# Mutating a nanobody against bacterial inorganic pyrophosphatase Ppa

Target, Ppa: MIEKSQKEFAVEKYQEADLNQTHRFFIGVPQRHPEDDKILILLTDPFSKHKEFYEFSIDSIGHLEEIGTIANEDGESAMQVRVWVKKGMTAIKAKPFIVK

Starting nanobody, numbered sequentially along the chain: QVQLVESGGGLVQAGGSLRLSCVVSGSIPDVFSIGWYRQAPGKQRELVAAIYLGDIINYVDSVKGRFTISKDNAKKTVYLQMNSLKPEDTADYFCNLKDFDIPGRQVWGQGTQVTVSS

The two are predicted to dock like this:
């Protein structure tokens, strides 16, 4: 994934072995960040009421690919992607918890 | 509801070029991707190129460096520029929109045939 002028080079830069050396992959359902179009939200548990997710800078993503659709027992479905994120970049992981 | 209409397919000799267009109409979702898939006879439909949220672009390995996906937001149109065409690119090409809201949904166009002769 890379939409900017640098991102047209994602095709030329993608090699699985090279990506694994310099990137780490994450799996989830991509969503729009509500305030910053330079941030990708990646849901890791898309059917939960209180969702876990990552926030990645789009500039840190070297490649994105579809990996399929998952469904819950109620017939809801979500489209999963794999994103390779540059090692060494800062990201946010959000995990809900029960307040006791 | 969203509608997708493809155009630009046809017969071309190996080494040639074609440009496919996909016009998007209707109620476009806020969180979506749009792209091109192809299906050759007897094979499963496969991704060719897609533009995802944040303008992240992905290509299947076999078209990298030869095909370019682009969009024109004003015309609500997505293009696939296909250069250096090979006989193995012969297939029906389909435009696809994926709505990433939950539940996930997708819409397909009717397809446009590309035939590359040797």
């Amino acid at each position: 994934m890379i939409e900017k002028s640098q991102k047209e080079f994602a095709v030329e830069k993608y090699q699985e072995a090279d990506l694994n050396q310099t990137h780490r992959f994450f799996i989830g359902v991509p969503q729009r960040h509500p305030e910053d179009d330079k941030i990708l939200i990646l849901l890791t548990d898309p059917f939960s009421k209180h969702k876990e997710f990552y926030e990645f800078s789009i500039d840190s993503i070297g490649h994105l690919e579809e990996i399929g659709t998952i469904a819950n027992e109620d017939g809801e479905s979500a489209m999963q992607v794999r994103v390779w994120v540059k090692k060494g970049m800062t990201a946010i992981k959000a995990k809900p918890f029960i307040v006791k | 509801q969203v509608q997708l209409v493809e155009s630009g397919g046809g017969l071309v000799q190996a080494g040639g070029s074609l440009r496919l267009s996909c016009v998007v109409s209707g109620s476009i979702p806020d969180v979506f991707s749009i792209g091109w898939y192809r299906q050759a006879p007897g094979k499963q439909r496969e991704l060719v190129a897609a533009i995802y949220l944040g303008d992240i672009i992905n290509y299947v390995d076999s078209v990298k460096g030869r095909f370019t996906i682009s969009k024109d937001n004003a015309k609500k149109t997505v293009y696939l520029q296909m250069n250096s065409l090979k006989p193995e690119d012969t297939a029906d090409y389909f435009c696809n929109l994926k709505d990433f809201d939950i539940p996930g949904r997708q819409v397909w166009g009717q397809g446009t045939q590309v035939t590359v002769s040797s």

All structures and binding effects described here were computed, not measured.

## Arg105→Phe

The binder's Arg105, in CDR3, had no lasting target contact. Computationally, the Phe candidate bound less well than the starting nanobody, which remained the working design. It could not be placed reliably on the target, leaving the cause unclear.

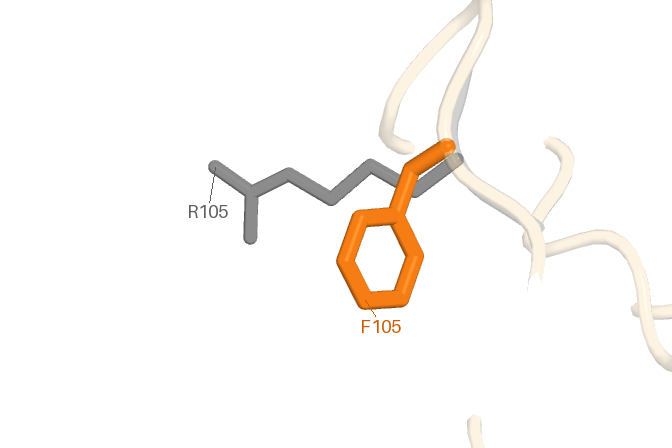
Arg105→Phe overlaid on the earlier pose, with old side chain gray and new orange; target residues, blue elsewhere, are too distant to appear. Each close-up shows one of several predicted models, with close polar atoms joined by dashes; the discussion ignores those that don't recur across predictions.

## Asp55→Ile

Asp55, in CDR2, also lacked a steady partner. With Ile in place, the binder was predicted to underperform the working design. Its position was uncertain, so contacts offered no explanation.

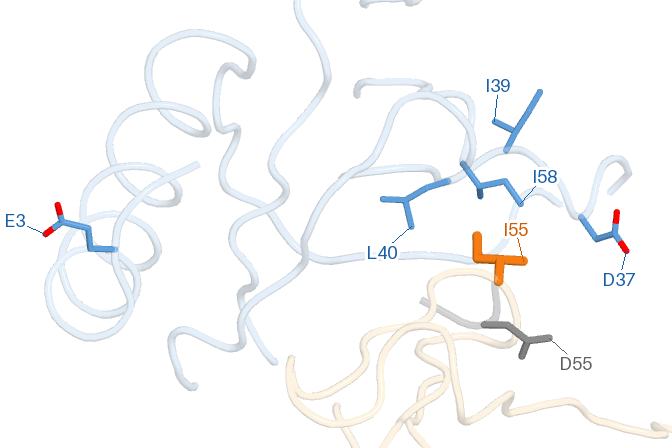
Asp55→Ile with target Asp37, Ile39, Leu40 and Ile58.

## Asp99→Thr

CDR3's Asp99 made no persistent target contact. Mutating it raised predicted binding, and this candidate became the working design. Thr99 made none either, but the binder shifted: Asp30 traded a backbone hydrogen bond for a salt bridge with target Arg32, and Phe32 met target Pro30. The benefit was probably indirect, perhaps through loop shape.

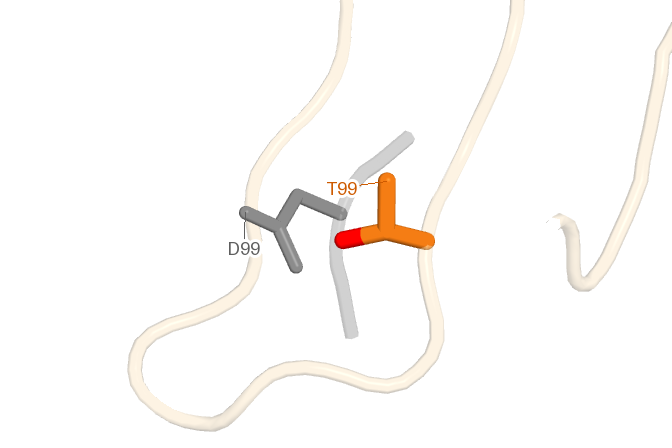
Asp99→Thr, with no target residue close enough to show.

## Tyr52→Thr

Tyr52, in CDR2, lay against target Leu64 and Glu66 and hydrogen-bonded to the latter. When Thr was substituted, predicted binding fell. Thr52 kept only Leu64, probably being too short to reach Glu66.

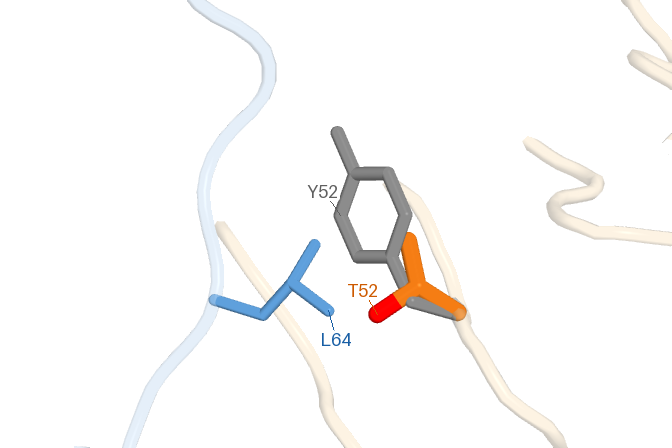
Tyr52→Thr with target Leu64, the old binder overlaid on the new pose.

## Tyr52→Glu

Glu next replaced the tyrosine spanning target Leu64 and Glu66. Computationally, this candidate compared unfavorably with the working design. Again only the Leu64 contact survived. A carboxylate would be a poor partner for acidic Glu66, whereas tyrosine's hydroxyl can donate a hydrogen bond.

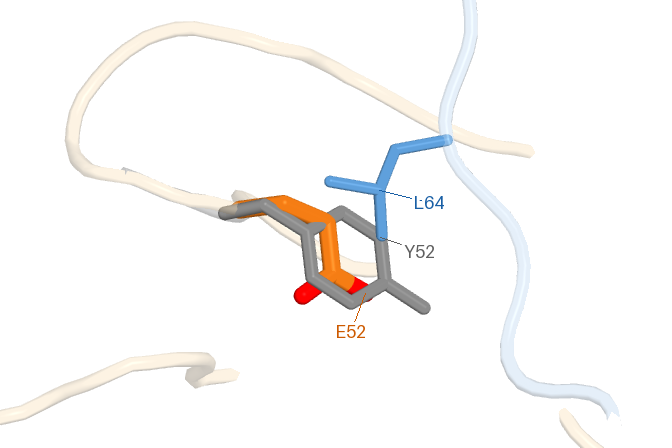
Tyr52→Glu with target Leu64, the old binder overlaid on the new pose.

## Phe100→Leu

Phe100, in CDR3, rested on target Pro30, Gln31 and Arg32, with a backbone hydrogen bond to Gln31. With Leu in place, modelled binding fell short of the working design's. Leu100 lost Gln31 entirely, suggesting that hydrophobicity alone could not replace the broad, flat ring.

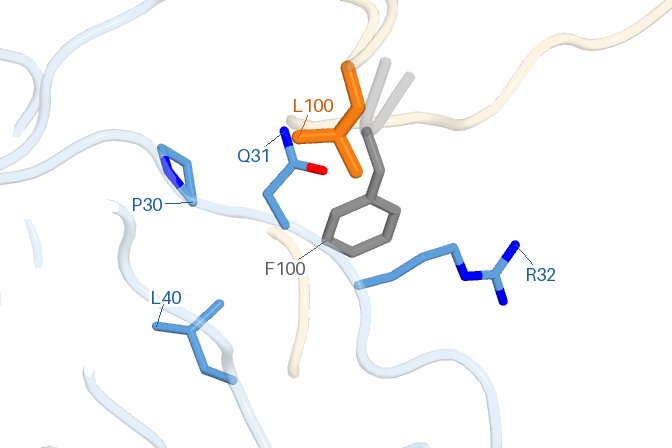
Phe100→Leu with target Pro30, Gln31, Arg32 and Leu40.

## Asp30→Trp, Phe32→Leu, Lys98→Arg and Gly104→Thr

In CDR1, Asp30 paired with target Arg32, while Phe32 touched target Pro30, Leu64, Met79 and Val81. In CDR3, Lys98 contacted target Glu66 and Met79, and Gly104 made a backbone hydrogen bond with target Ser77. Together, the mutations lowered predicted binding.

Arg98 preserved the salt bridge to Glu66, and Thr104 added a hydrogen bond to the Met79 backbone. However, Trp30 forfeited the salt bridge to Arg32, and Leu32 lost Leu64 and Val81. These losses may have outweighed the gain, though no mutation was isolated.

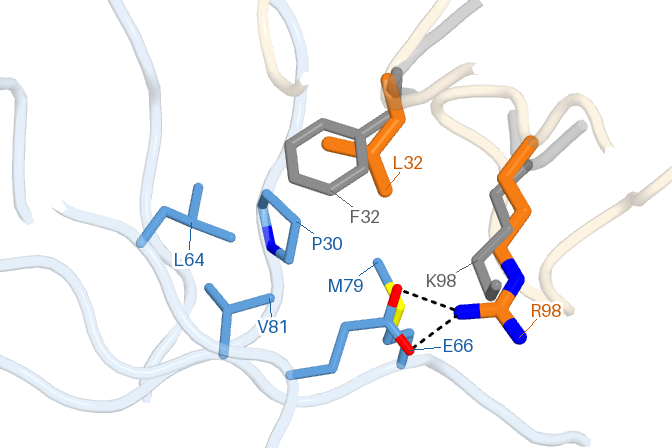
Phe32→Leu and Lys98→Arg with target Pro30, Leu64, Glu66, Met79 and Val81.

## Phe100→Gln

This mutation put a polar amide in place of the ring covering target Pro30, Gln31 and Arg32. Predicted binding dropped sharply. No dependable pose emerged, though lost aromatic packing was a plausible cause.

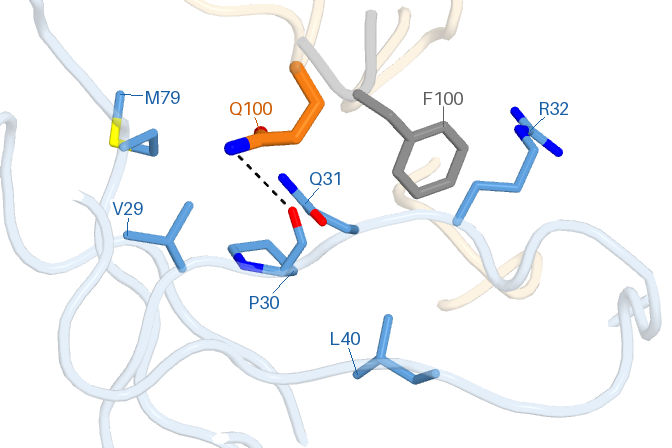
Phe100→Gln with target Pro30, Gln31, Arg32 and Leu40.

## Gly104→Leu

Gly104 met target Ser77 through the backbone alone. Computationally, the Leu candidate bound far better and became the working design. Leu104 kept that hydrogen bond and added packing against target Met79, probably covering a nonpolar surface that glycine could not. As the binder shifted, Asn58 also reached target His63, and Ile102 reached target Ala78.

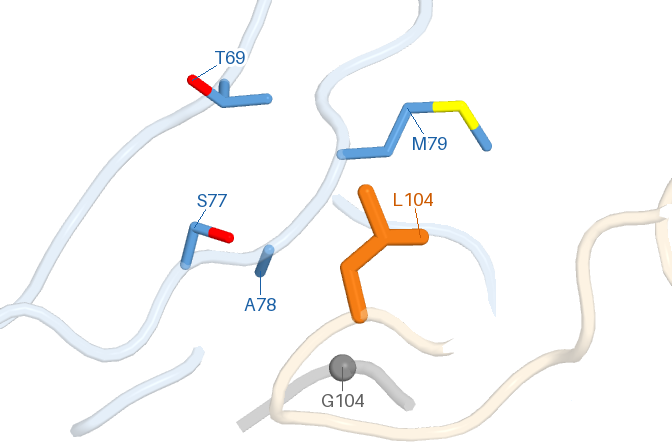
Gly104→Leu with target Thr69, Ser77, Ala78 and Met79.

## Asp55→Asn, Thr99→Asp, Phe100→Leu and Leu104→Gly

Asp55 and Thr99 had no steady partners; Phe100 covered target Pro30 through Arg32, and Leu104 engaged target Ser77 and Met79. With these mutations in place, the binder was predicted to fall far behind the working design. Its placement was unresolved, but undoing both earlier gains while repeating Phe100→Leu likely explained much of the loss.

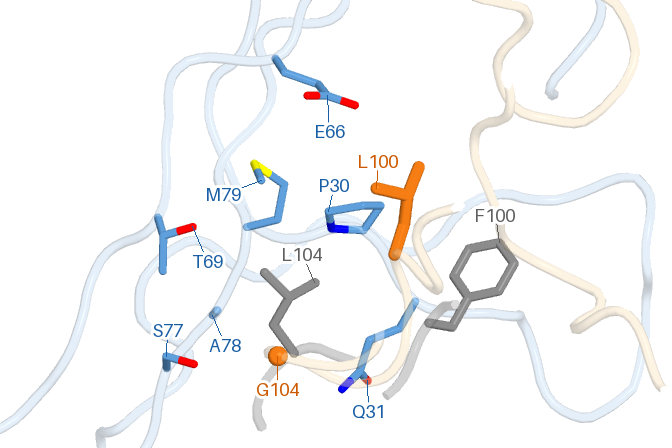
Phe100→Leu and Leu104→Gly with target Pro30, Gln31, Ser77 and Met79.

## Pro29→Ser

Pro29, in CDR1, had no regular target contact. Mutating it left predicted binding about level, and the working design was unchanged. Ser29 also stayed clear of the target, suggesting that proline's rigidity mattered little here.

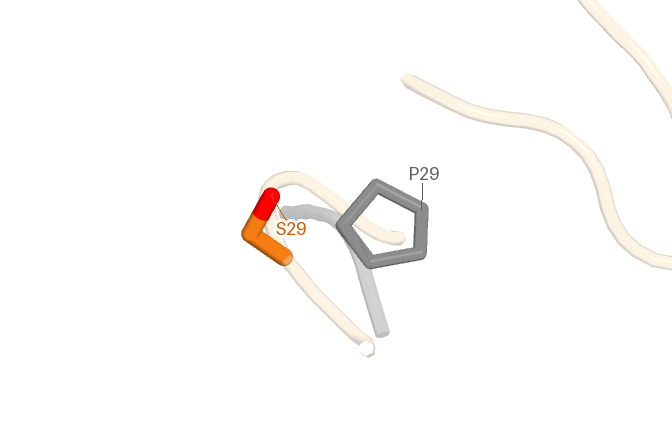
Pro29→Ser, with no target residue in range.

## Pro29→Ser, Asp30→Asn, Leu53→Ile and Arg105→Phe

Pro29 and Arg105 lacked steady partners, Asp30 formed a salt bridge with target Arg32, and CDR2's Leu53 touched target Leu40 and Ile58. When all four were mutated, predicted binding rose, giving a new working design.

Asn30 hydrogen-bonded to Arg32, Ile53 kept only Ile58, and the binder's Phe100 picked up Leu40. Ser29 and Phe105 made no lasting contact. Repacking around Leu40 may have helped, but no single mutation could be credited. Arg105→Phe had been unfavorable alone in the starting nanobody, so its effect may depend on context.

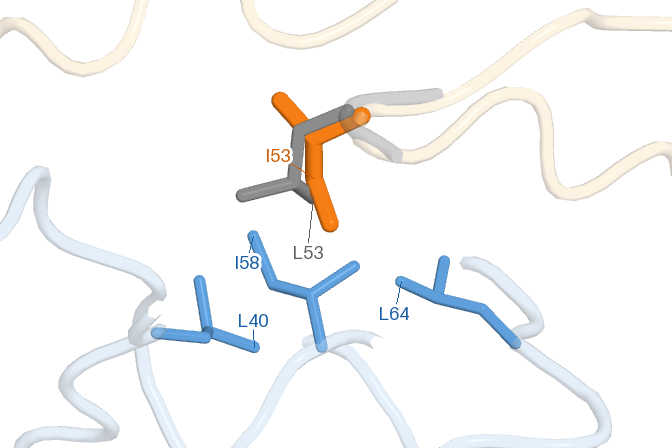
Leu53→Ile with target Leu40, Ile58 and Leu64.

## Phe32→Val, Ile56→Trp, Lys98→Phe and Phe100→Trp

Phe32 and Phe100 both touched target Pro30, CDR2's Ile56 lay against target Ile61 and His63, and Lys98 paired with target Glu66. Computationally, this candidate bound far worse than the working design. No trustworthy arrangement was found. Removing a salt bridge while resizing several packing residues may have spoiled the fit.

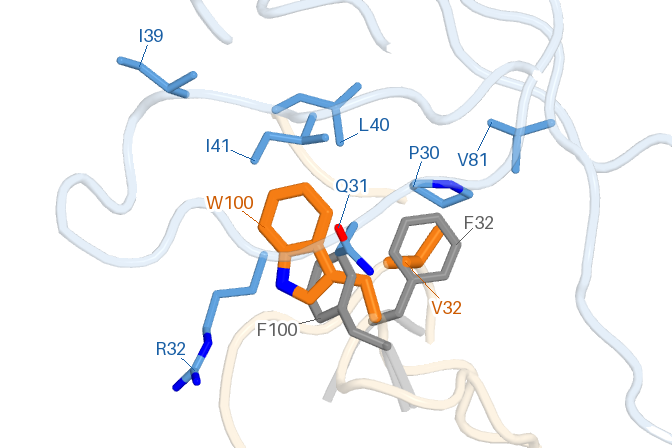
Phe100→Trp and Phe32→Val with target Pro30, Gln31, Arg32, Leu40 and Val81.

## Phe32→Tyr

Phe32 sat among target Pro30, Leu64, Met79 and Val81. With Tyr in place, the binder was predicted to trail the working design. Tyr32 gained a hydrogen bond to target Glu66 but lost Leu64 and Met79. The polar contact apparently did not repay the lost hydrophobic packing.

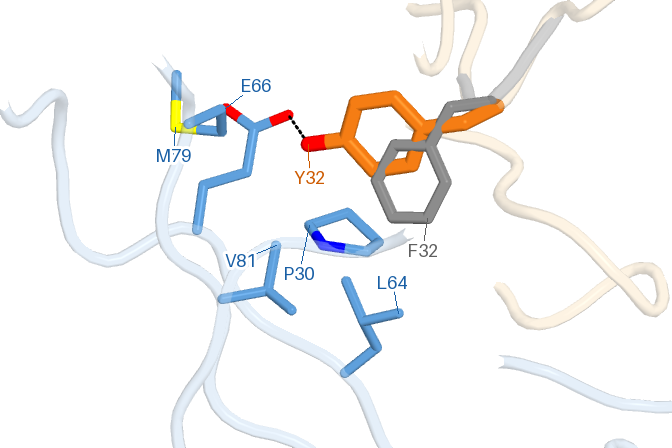
Phe32→Tyr with target Pro30, Leu64, Glu66, Met79 and Val81.

## Asn30→Ser, Thr99→Asp, Asp101→Ser and Pro103→Arg

Asn30 hydrogen-bonded to target Arg32. In CDR3, Thr99 and Asp101 had no stable contacts, and Pro103 leaned on target Glu76. The combination reduced predicted binding.

Arg103 gained a salt bridge with Glu76, but Ser30 only grazed Arg32, and the binder's Phe100 lost target Leu40 and its hydrogen bond to target Gln31. Restoring Asp99 may have contributed, given the earlier gain from replacing it.

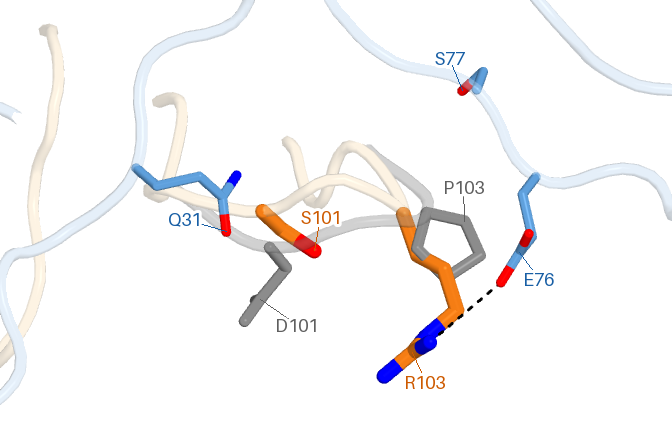
Pro103→Arg and Asp101→Ser with target Gln31, Glu76 and Ser77.

## Tyr52→Asn

Tyr52 still bridged target Leu64 and Glu66. When Asn replaced it, predicted binding fell steeply. Like Thr and Glu, Asn retained only Leu64, suggesting that this position needed tyrosine's reach and ring rather than polarity alone.

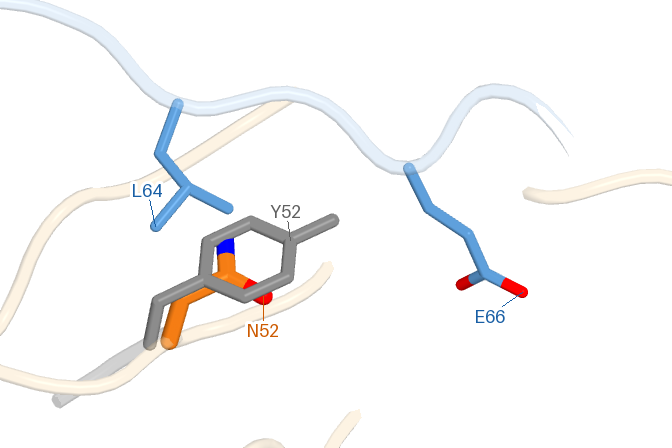
Tyr52→Asn with target Leu64 and Glu66.

## Gly54→Ser, Asn58→Pro, Phe100→Trp and Pro103→Leu

In CDR2, Gly54 brushed target Ile58, while Asn58 touched target His63 and hydrogen-bonded to the backbone of target Leu64. Phe100 covered target Pro30 through Arg32 and Leu40, and Pro103 met target Glu76. Computationally, the candidate compared very poorly with the working design. Its binding mode was uncertain. Proline cannot donate a hydrogen bond and tryptophan might crowd its site, but neither was tested alone.

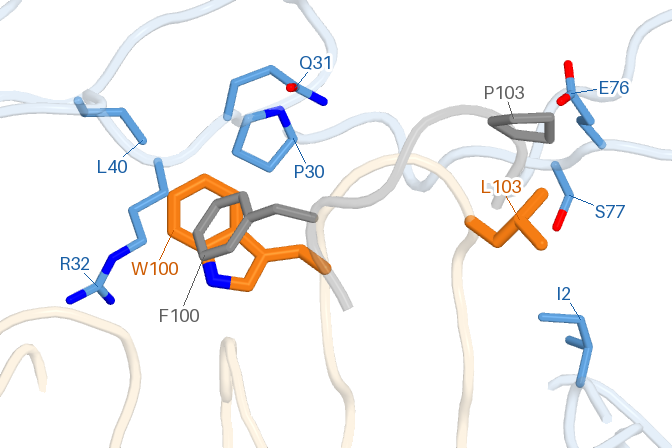
Phe100→Trp and Pro103→Leu with target Pro30, Arg32, Leu40 and Glu76.

## Ser29→Trp, Asn30→Leu, Ile53→Trp and Pro103→Arg

Ser29 had no steady partner, while Asn30, Ile53 and Pro103 contacted target Arg32, Ile58 and Glu76, respectively. With these mutations in place, modelled binding lagged far behind the working design's. The binder could not be positioned with confidence, so added bulk and the loss of Asn30's polar group were only possible causes.

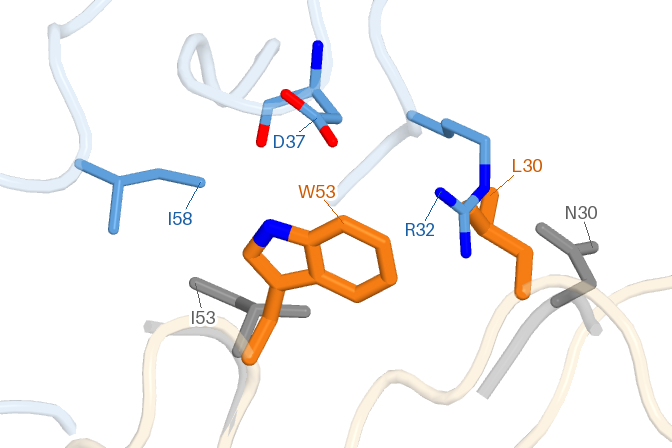
Ile53→Trp and Asn30→Leu overlaid on the earlier pose, with target Arg32, Asp37 and Ile58.

## Phe100→Gln in the later working design

Phe100 now touched target Leu40 as well as Pro30, Gln31 and Arg32. Mutating it lowered predicted binding, though less severely than before. Gln100 kept contact with Gln31 and Arg32 but lost Pro30, Leu40 and the backbone hydrogen bond. The nonpolar part of this site apparently needed the ring.

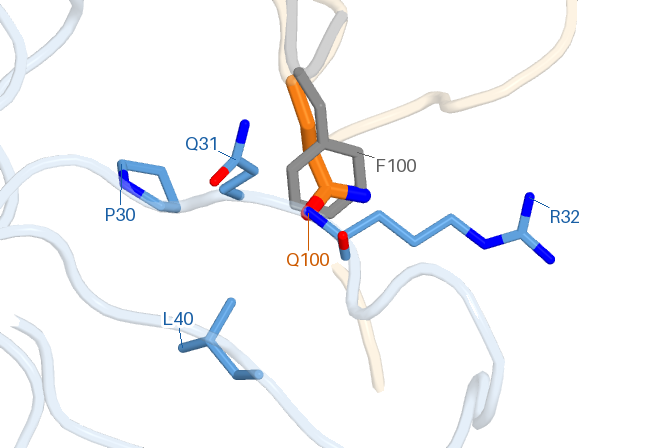
Phe100→Gln with target Pro30, Gln31, Arg32 and Leu40.

## The final design

The best design carried Pro29→Ser, Asp30→Asn, Leu53→Ile, Asp99→Thr, Gly104→Leu and Arg105→Phe. It was predicted to bind far better than the starting nanobody, with a confidently modelled interface.

Final sequence: QVQLVESGGGLVQAGGSLRLSCVVSGSISNVFSIGWYRQAPGKQRELVAAIYIGDIINYVDSVKGRFTISKDNAKKTVYLQMNSLKPEDTADYFCNLKTFDIPLFQVWGQGTQVTVSS

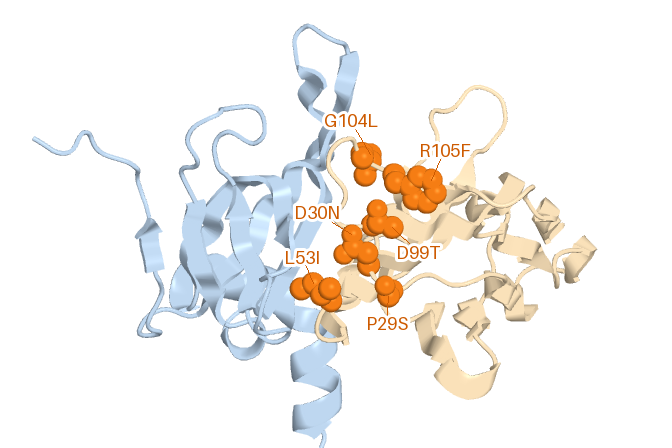
The final complex, with target pale blue, binder pale orange and mutated side chains as orange spheres.

## What this target wants from a binder

The predictions favored hydrophobic coverage of the target's strands: Phe32 against target Pro30, Leu64, Met79 and Val81; Phe100 across target Pro30 through Arg32 and Leu40; and Leu104 on target Met79, with its backbone bonded to target Ser77. Ile53, Ile56 and Ile102 extended this packing.

They also favored Tyr52, whose ring and hydroxyl engaged target Leu64 and Glu66. The binder's Tyr37 and positively charged Lys98 further partnered Glu66, while Asn30 and Asn58 hydrogen-bonded to target Arg32 and Leu64, respectively. Thr was preferred to Asp at binder position 99 despite making no steady contact.

The predictions disfavored smaller or acidic replacements for Tyr52, aliphatic or polar replacements for Phe100, and a hydroxyl on Phe32. Tryptophan appeared only in unfavorable combinations, so its own effect remained unknown. New hydrogen bonds or salt bridges did not improve predicted binding when the phenylalanines lost packing in exchange.